# Recognition of a cyanobacterial DAC domain-containing protein by a minibinder

The target was a DAC domain-containing protein from Cyanophyceae: MMTLPKPENMPLSHSPTIQTLIQTINYLSQYQIGALLIIERQIPLTEQDALRPGVPLKLPLTQDNLVRIFRPSSPLHDGATQIRGQEIIAAATLLPLSCQPLPRRYGTRHLAALGISEQVSSCIGVVVSSETGRITLTHKGSFNNNLTLPQLQIYLQQLLLPPTTESLP

The starting design was a minibinder of 87 residues: MKNFSKEMRKLLRKLKKVLKKYGKDKGLSGKRVRKLDKAKDKLADGVKDGDTADNIVLVIADKLLEQGFTEDEAVEILKRFLKAAAQ

Co-folded model of the target and the binder:
């Protein structure tokens, strides 16, 4: 078993999309700007997966664009921002909530990320808490709370990078 | 506004038409119609030539909330604009 990608597999230097995500999530976390990112993979979300479809977009995946979406002065900050490849493809998508019980400190963004990860197994949810800046990742109904940036980086590498000579088999 | 490219001016005219039709469709008071116009006028400070309709969405979204529109109202306006821009 490959123990994990080599240490130089630290994502910031090897993937523009992962690097952008880590830099942006760090910023949102430090400033306690609430966010809900849905990162689509093999199986995209459809309009049937949402309670209300988001504003469809075709924007480069950049820190500036994500921060403008999630800042509290934006009407786009409520709901999910959908990311596919190196693009932002929708914002303000209203997603159904998971029925799993979560402690009261978690909000609707956490329940939405968990819920969509249960329904669309390939997608990845990332939540930044507006109250604490804490980072949660959801995937296949798993709730991975209180991630550090290195832990988030490892998860994103495992889930987003294709199998290669430099990734886990 | 006078220094914008032909393409940017076309997008801004489409936005103006969308805002006017939205105001008529929702029966907005004259005061609220003026707030839509104010949001559009403030747009010039945040856009530049080469911006797409999607970039304009990011700029106008903030201005709509500043003028007292709800998030739901803003989202509807943004969807209308993107649809018009795709024509």
């Amino acid at each position: 078993m490959m123990t994990l990608p080599k240490p130089e597999n630290m994502p910031l230097s090897h993937s523009p999309t992962i690097q952008t995500l880590i830099q942006t999530i760090n910023y949102l976390s430090q400033y306690q700007i609430g966010a809900l990112l849905i990162i689509e993979r093999q199986i995209p979300l459809t309009e049937q997966d949402a309670l209300r479809p988001g504003v469809p977009l075709k924007l480069p995946l950049t820190q500036d664009n994500l921060v403008r979406i999630f800042r509290p002065s934006s009407p786009l900050h409520d709901g999910a921002t959908q990311i596919r490849g190196q693009e932002i493809i929708a914002a303000a998508t209203l997603l159904p909530l998971s029925c799993q019980p979560l402690p009261r400190r978690y909000g609707t963004r956490h329940l939405a990320a968990l819920g969509i990860s249960e329904q669309v197994s390939s997608c990845i949810g990332v939540v930044v808490s507006s109250e604490t800046g804490r980072i949660t990742l959801t995937h296949k109904g798993s709730f991975n709370n209180n991630l550090t940036l290195p832990q988030l980086q490892i998860y994103l590498q495992q889930l987003l990078l294709p199998p290669t000579t430099e990734s886990l088999p | 506004m006078k220094n914008f490219s032909k393409e940017m001016r076309k997008l801004l005219r489409k936005l103006k038409k969308v805002l006017k039709k939205y105001g008529k469709d929702k029966g907005l008071s004259g005061k609220r119609v003026r707030k839509l116009d104010k949001a559009k006028d403030k747009l010039a400070d945040g856009v530049k030539d080469g911006d797409t309709a999607d970039n304009i969405v990011l700029v106008i979204a903030d201005k709509l909330l500043e003028q007292g529109f709800t998030e739901d109202e803003a989202v509807e306006i943004l969807k209308r604009f993107l649809k018009a821009a795709a024509q």

The site combined a strand of the target, running from Val55 to Leu59, with a helix bearing Asn65 and Arg68 and a loop bearing Pro75 and Leu76. Its hydrophobic surface lay among charged target residues, including Arg52, Arg71 and Asp78. The binder met this site with its third and fourth helices.

All structures and binding outcomes described here were computed, and none was measured in an assay. Each mutant was compared with the reference, meaning the best design up to that point.

## 1. E71D and V75A

Two side chains on binder helix 4 were shortened. Glu71 had rested on target Pro75, close to the like charge of target Asp78, and Val75 had touched target Val55. The pair was strongly disfavored by the calculation. No reliable binding arrangement emerged. Lost hydrophobic contact may have contributed, but the two mutations could not be judged separately.

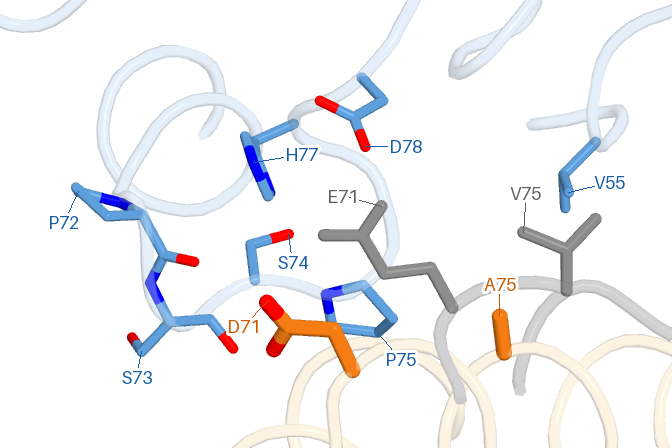
E71D and V75A near target Val55, Pro75 and Asp78, with old side chains in gray, new ones in orange and target residues in blue. The close-ups each come from a single predicted structure, whose polar contacts are dashed; the text goes by what most predictions agree on, which may be fewer bonds.

## 2. K79Y

Lys79, on binder helix 4, lay against target Val55 and hydrogen-bonded to the backbone of target Pro53, near the positive charge of target Arg52. With tyrosine in its place, predicted binding was greatly reduced. The complex became uncertain, suggesting that the slender lysine and its hydrogen bond were worth more than any relief from repulsion.

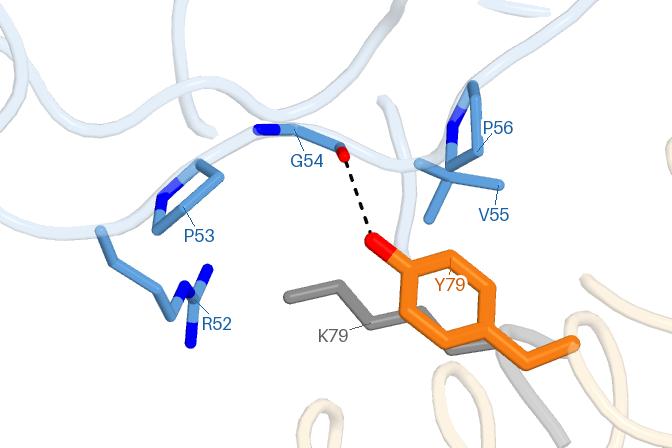
K79Y beside the target segment from Arg52 to Pro56.

## 3. N55W and A74F

Aromatic residues replaced binder Asn55, which grazed target Leu59 from helix 3, and binder Ala74, which met target Pro75 from helix 4. This mutant was a much poorer predicted binder and could not be placed with confidence. Either ring might have held the helices away from the target.

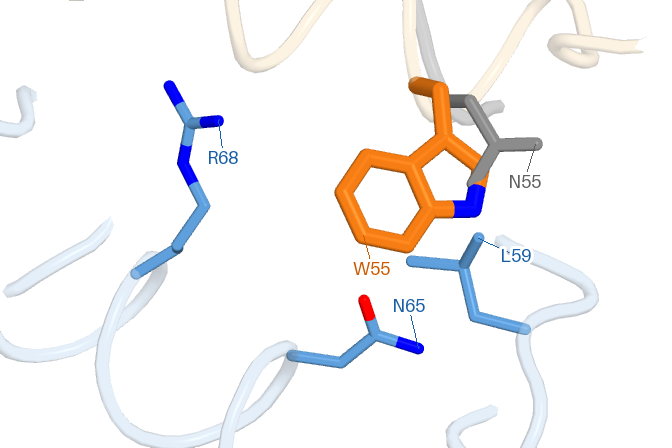
N55W, overlaid on the earlier design's pose, with target Leu59, Asn65 and Arg68.

## 4. L58K

Leu58 on binder helix 3, which lay against target Leu59 and Asn65, became lysine. The mutation was predicted to be severely damaging. No dependable pose remained, probably because a hydrophobic contact had been exchanged for a charge that is costly to bury.

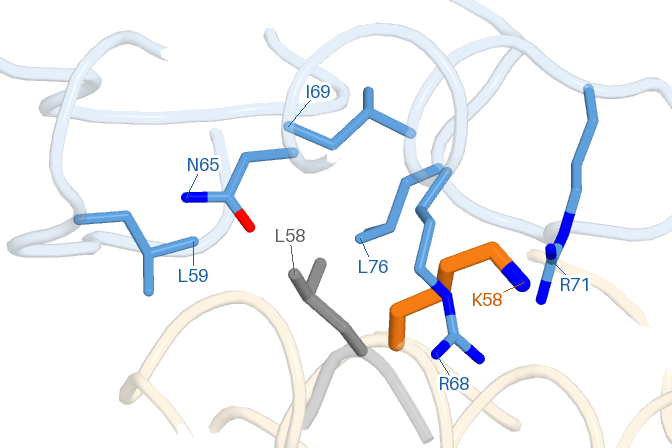
L58K, superimposed on the earlier design's pose, among target Leu59, Asn65, Arg68 and Ile69.

## 5. V75K

Lysine was next placed at binder position 75, where valine touched target Val55. Predicted binding was reduced, and the binder's position was left in doubt. A long, charged side chain was presumably a poor partner for this nonpolar patch.

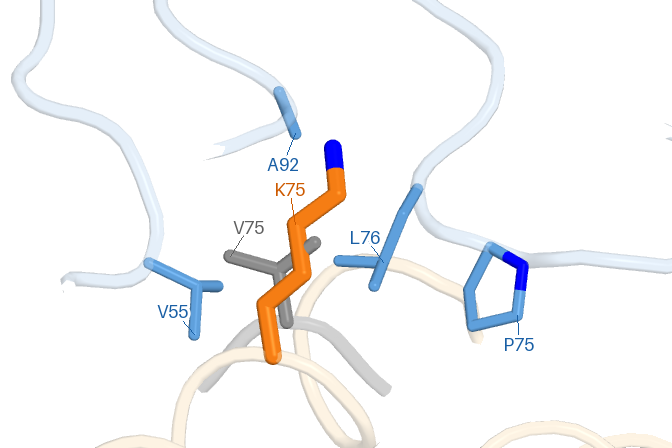
V75K with target Val55, Pro75, Leu76 and Ala92.

## 6. V59W

Val59 on binder helix 3, which only brushed target Arg68, was enlarged to tryptophan. Predicted binding was essentially unchanged, and the mutation was not retained. The indole did settle against target Arg68, a common pairing in proteins, but the added contact apparently brought little net benefit.

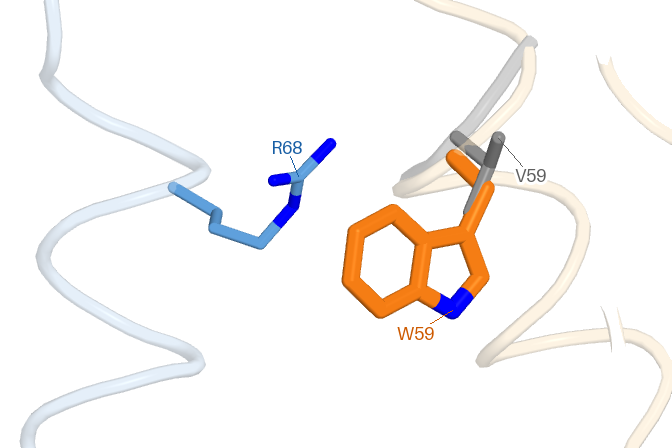
V59W next to target Arg68.

## 7. D62L

Leucine replaced Asp62 of binder helix 3, the salt-bridge partner of target Arg71. The modelled interface deteriorated sharply, leaving no trustworthy pose. The mutation removed both charge and polarity, so the cost may have come from putting a hydrophobic group in polar surroundings and need not reflect the salt bridge itself.

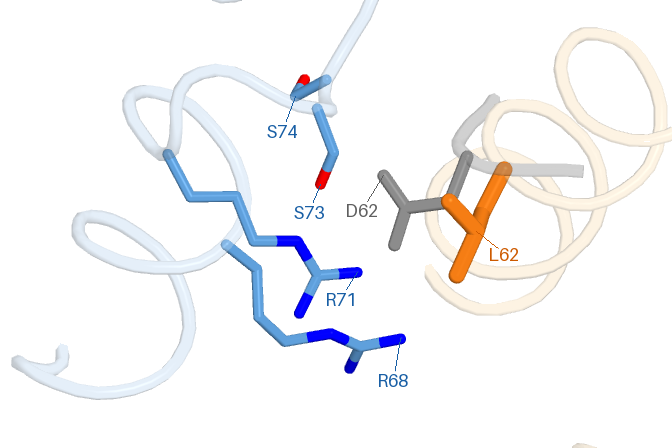
D62L facing target Arg68, Arg71, Ser73 and Ser74.

## 8. D54S

Asp54 on binder helix 3 lay along target Leu57, Lys58 and Leu59 and hydrogen-bonded to the backbone of that lysine. When it became serine, the modelled interface improved greatly, and this mutant became the reference.

Serine kept the hydrogen bond and both leucine contacts, while binder Asp62 gained a contact with target Ser73. A small, neutral hydroxyl probably satisfied the strand's backbone without the penalty of stripping water from a carboxylate between two leucines.

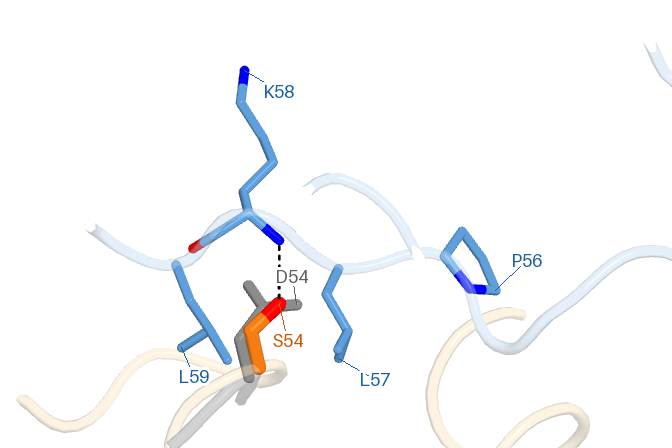
D54S against the target strand from Pro56 to Leu59.

## 9. G46E

Glutamate replaced Gly46, a binder loop residue with no persistent target contact. The calculation strongly disfavored the change. The glutamate formed a salt bridge with target Arg68, but the backbone hydrogen bond between binder Leu58 and that arginine disappeared, as did the contact of binder Lys79 with target Gly54. The new ion pair may have formed at the expense of more useful interactions.

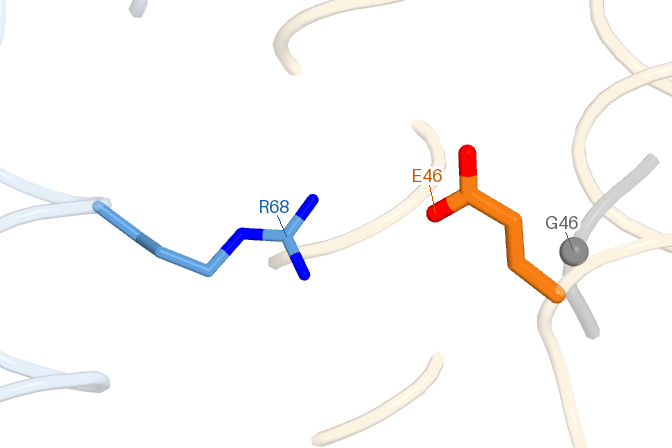
G46E with target Arg68.

## 10. L58A

Binder Leu58, which touched target Leu59 and Asn65 and made a backbone hydrogen bond to target Arg68, was trimmed to alanine. The result was a far poorer predicted binder with no well-defined placement. Since both alanine and lysine were disfavored here, the position appeared to need leucine's hydrophobic bulk.

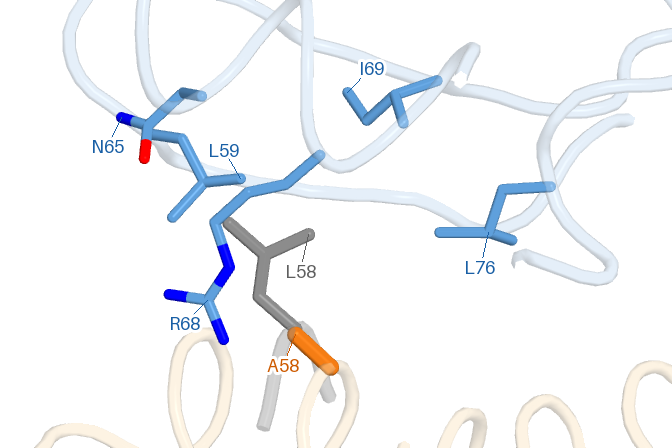
L58A, laid over the earlier design's pose, near target Leu59, Asn65, Ile69 and Leu76.

## 11. N55E and L82M

Binder Asn55, in marginal contact with target Leu59, became glutamate, and binder Leu82, which met target Pro56 from helix 4, became methionine. Predicted binding was improved, and both mutations joined D54S in the reference.

Each new residue kept its predecessor's contact, and binder Val75 gained one with target Ala92. The flexible methionine may have let helix 4 settle, or the glutamate may have complemented the site's positive charges. The contacts did not reveal which mutation mattered.

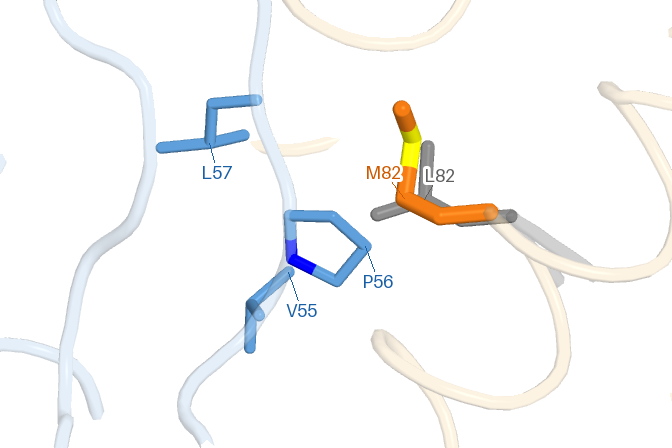
L82M beside target Val55, Pro56 and Leu57.

## 12. G46E and E71N

The loop mutation was repeated together with an asparagine at binder position 71. Gly46 still had no lasting contact, while Glu71 touched target Pro75, hydrogen-bonded to target His77 and lay near target Asp78. The pair was predicted to be tolerated, without gain, and was not kept.

Asn71 stayed on target Pro75 and hydrogen-bonded to target Asp78 instead. This time Glu46 did not engage the target, which may explain why the earlier penalty was absent.

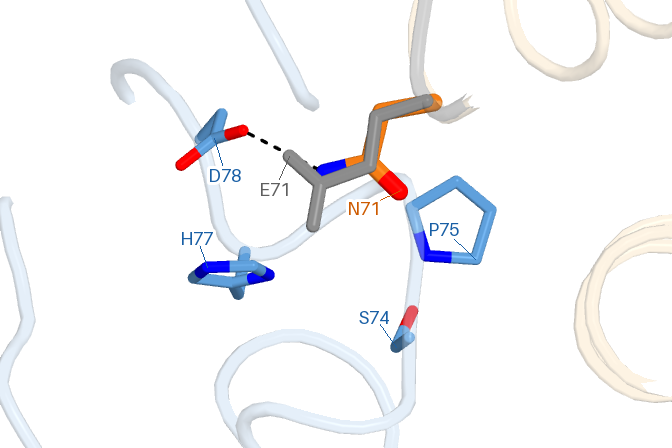
E71N near target Ser74, Pro75, His77 and Asp78.

## 13. A61V

Ala61 on binder helix 3 nestled against target Pro75 and Leu76. On its replacement by valine, the modelled interface deteriorated markedly. Valine reached only the proline, and binder Leu58, Ala74 and Val75 lost their respective contacts with target Asn65, Pro75 and Ala92. Two extra methyl groups in a tight space seem to have acted as a wedge, disturbing both helices.

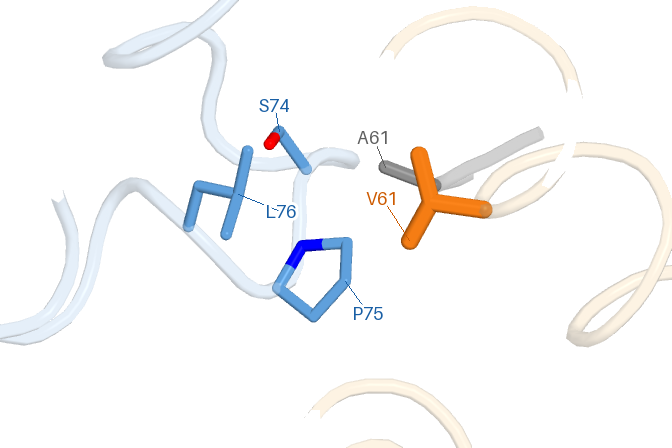
A61V against target Ser74, Pro75 and Leu76.

## 14. V75W and L78M

On binder helix 4, tryptophan replaced Val75, which now touched target Pro75 and Ala92, and methionine replaced Leu78, which covered target Val55 and Leu76. Together they were predicted to be highly damaging, and no convincing complex was obtained. Crowding by the indole was a plausible cause, although the methionine could also have contributed.

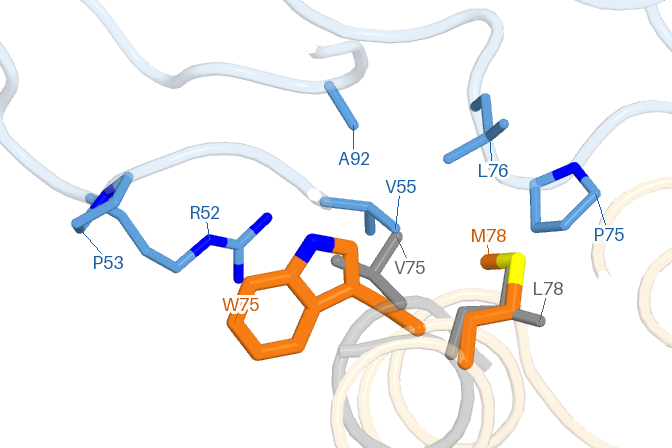
V75W and L78M among target Val55, Pro75, Leu76 and Ala92.

## 15. E71N

Binder Glu71, beside target Pro75, His77 and Asp78, was now changed to asparagine on its own. Predicted binding stayed about level, and the reference stood. Asparagine again kept the proline contact and exchanged a hydrogen bond to target His77 for one to target Asp78. Even with the like-charge pairing removed, the trade appeared to be an even one.

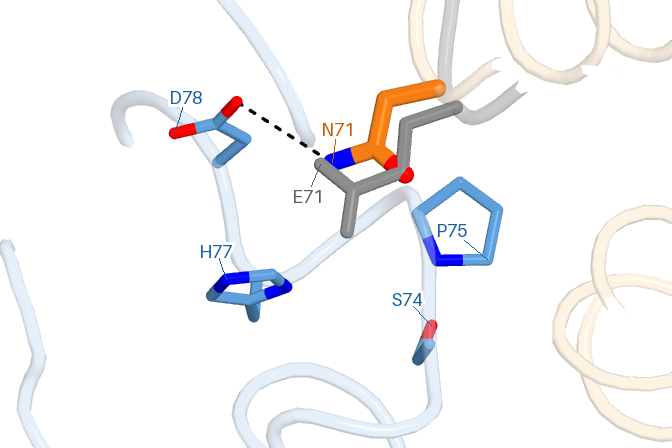
E71N alongside target Pro75, His77 and Asp78.

## 16. D62N

Binder Asp62, which paired with target Arg71 and touched target Ser73, was converted to its neutral amide. The calculation neither favored nor disfavored this mutant, so aspartate was retained. Asparagine lost the salt bridge but kept the serine contact. Set beside D62L, this suggested that a compact polar group mattered more than the charge.

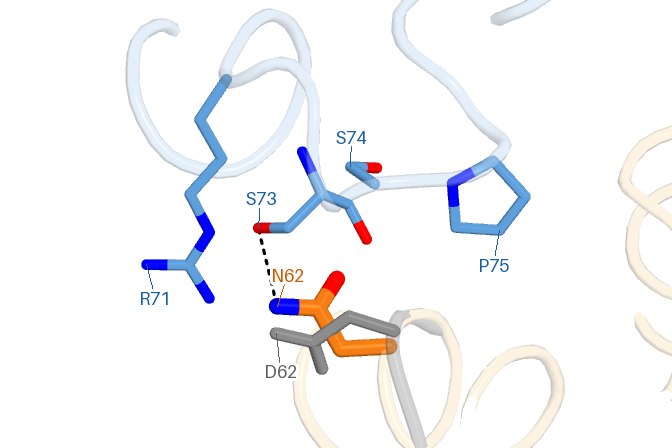
D62N with target Arg71, Ser73, Ser74 and Pro75.

## 17. V57W and K79F

Aromatic rings replaced binder Val57, which met target Leu57 from helix 3, and binder Lys79, which lay across target Gly54 and Val55 and hydrogen-bonded to the backbone of target Pro53. Predicted binding was steeply reduced, with no reliable geometry to inspect. Phenylalanine cannot make lysine's side-chain hydrogen bonds, and the result echoed K79Y, but crowding by tryptophan could not be excluded.

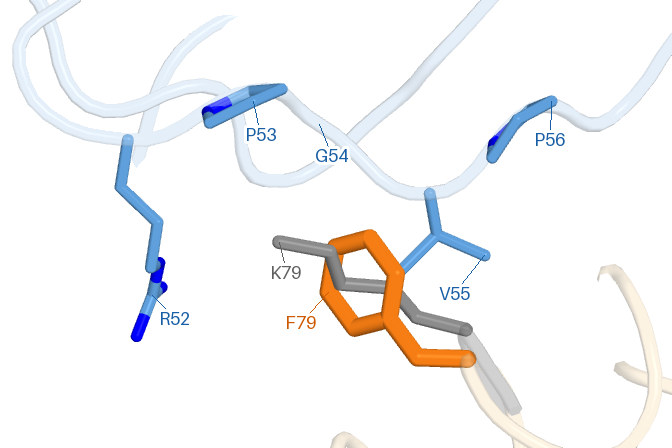
K79F near target Arg52, Pro53, Gly54 and Val55.

## 18. S54V

Binder Ser54, in contact with target Leu57, Lys58 and Leu59 and hydrogen-bonded to the lysine's backbone, became valine. The mutant was a much poorer predicted binder, and its pose was unresolved. Although the neighboring leucines were hydrophobic, a branched side chain with no hydroxyl probably could neither fit against the strand nor satisfy its backbone.

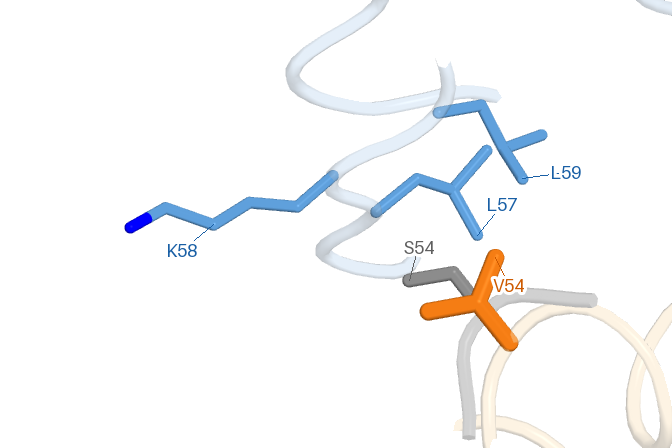
S54V against target Leu57, Lys58 and Leu59.

## The final design and the preferences of the site

The best design was mutant 11, which carried D54S, N55E and L82M: MKNFSKEMRKLLRKLKKVLKKYGKDKGLSGKRVRKLDKAKDKLADGVKDGDTASEIVLVIADKLLEQGFTEDEAVEILKRFMKAAAQ

It was a far better predicted binder than the starting design, and its interface was modelled with confidence.

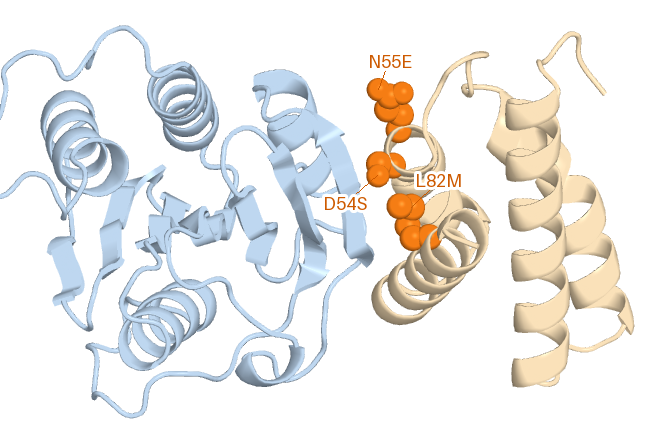
The whole final complex, with the target in pale blue, the binder in pale orange and side chains that differ from the start as orange spheres.

On binder helix 3, the predictions favored a small, neutral hydrogen-bonding residue at position 54, facing the backbone of target Lys58. They also favored leucine at 58, alanine in the tight space at 61, and a compact polar residue, charged or not, at 62.

On binder helix 4, they favored valine over lysine at 75, and lysine over an aromatic ring at 79, beside the backbone of target Pro53. Binder Val57, Leu65, Ala74, Leu78 and Met82 completed the nonpolar face of the two helices, and Asp72 paired with target Arg52, although none of these was varied alone. Binder position 71 accepted either glutamate or asparagine, and Glu55 and Met82 were favored as a pair.

The predictions weighed against extra bulk within the closely packed face, charge at its hydrophobic positions, and nonpolar replacements at binder positions 54 and 62. New side-chain contacts with target Arg68 from binder positions 46 and 59 brought no predicted gain. Overall, the calculation favored a snug hydrophobic surface over the target's strand and Pro75 loop, secured by hydrogen bonds to the target's backbone.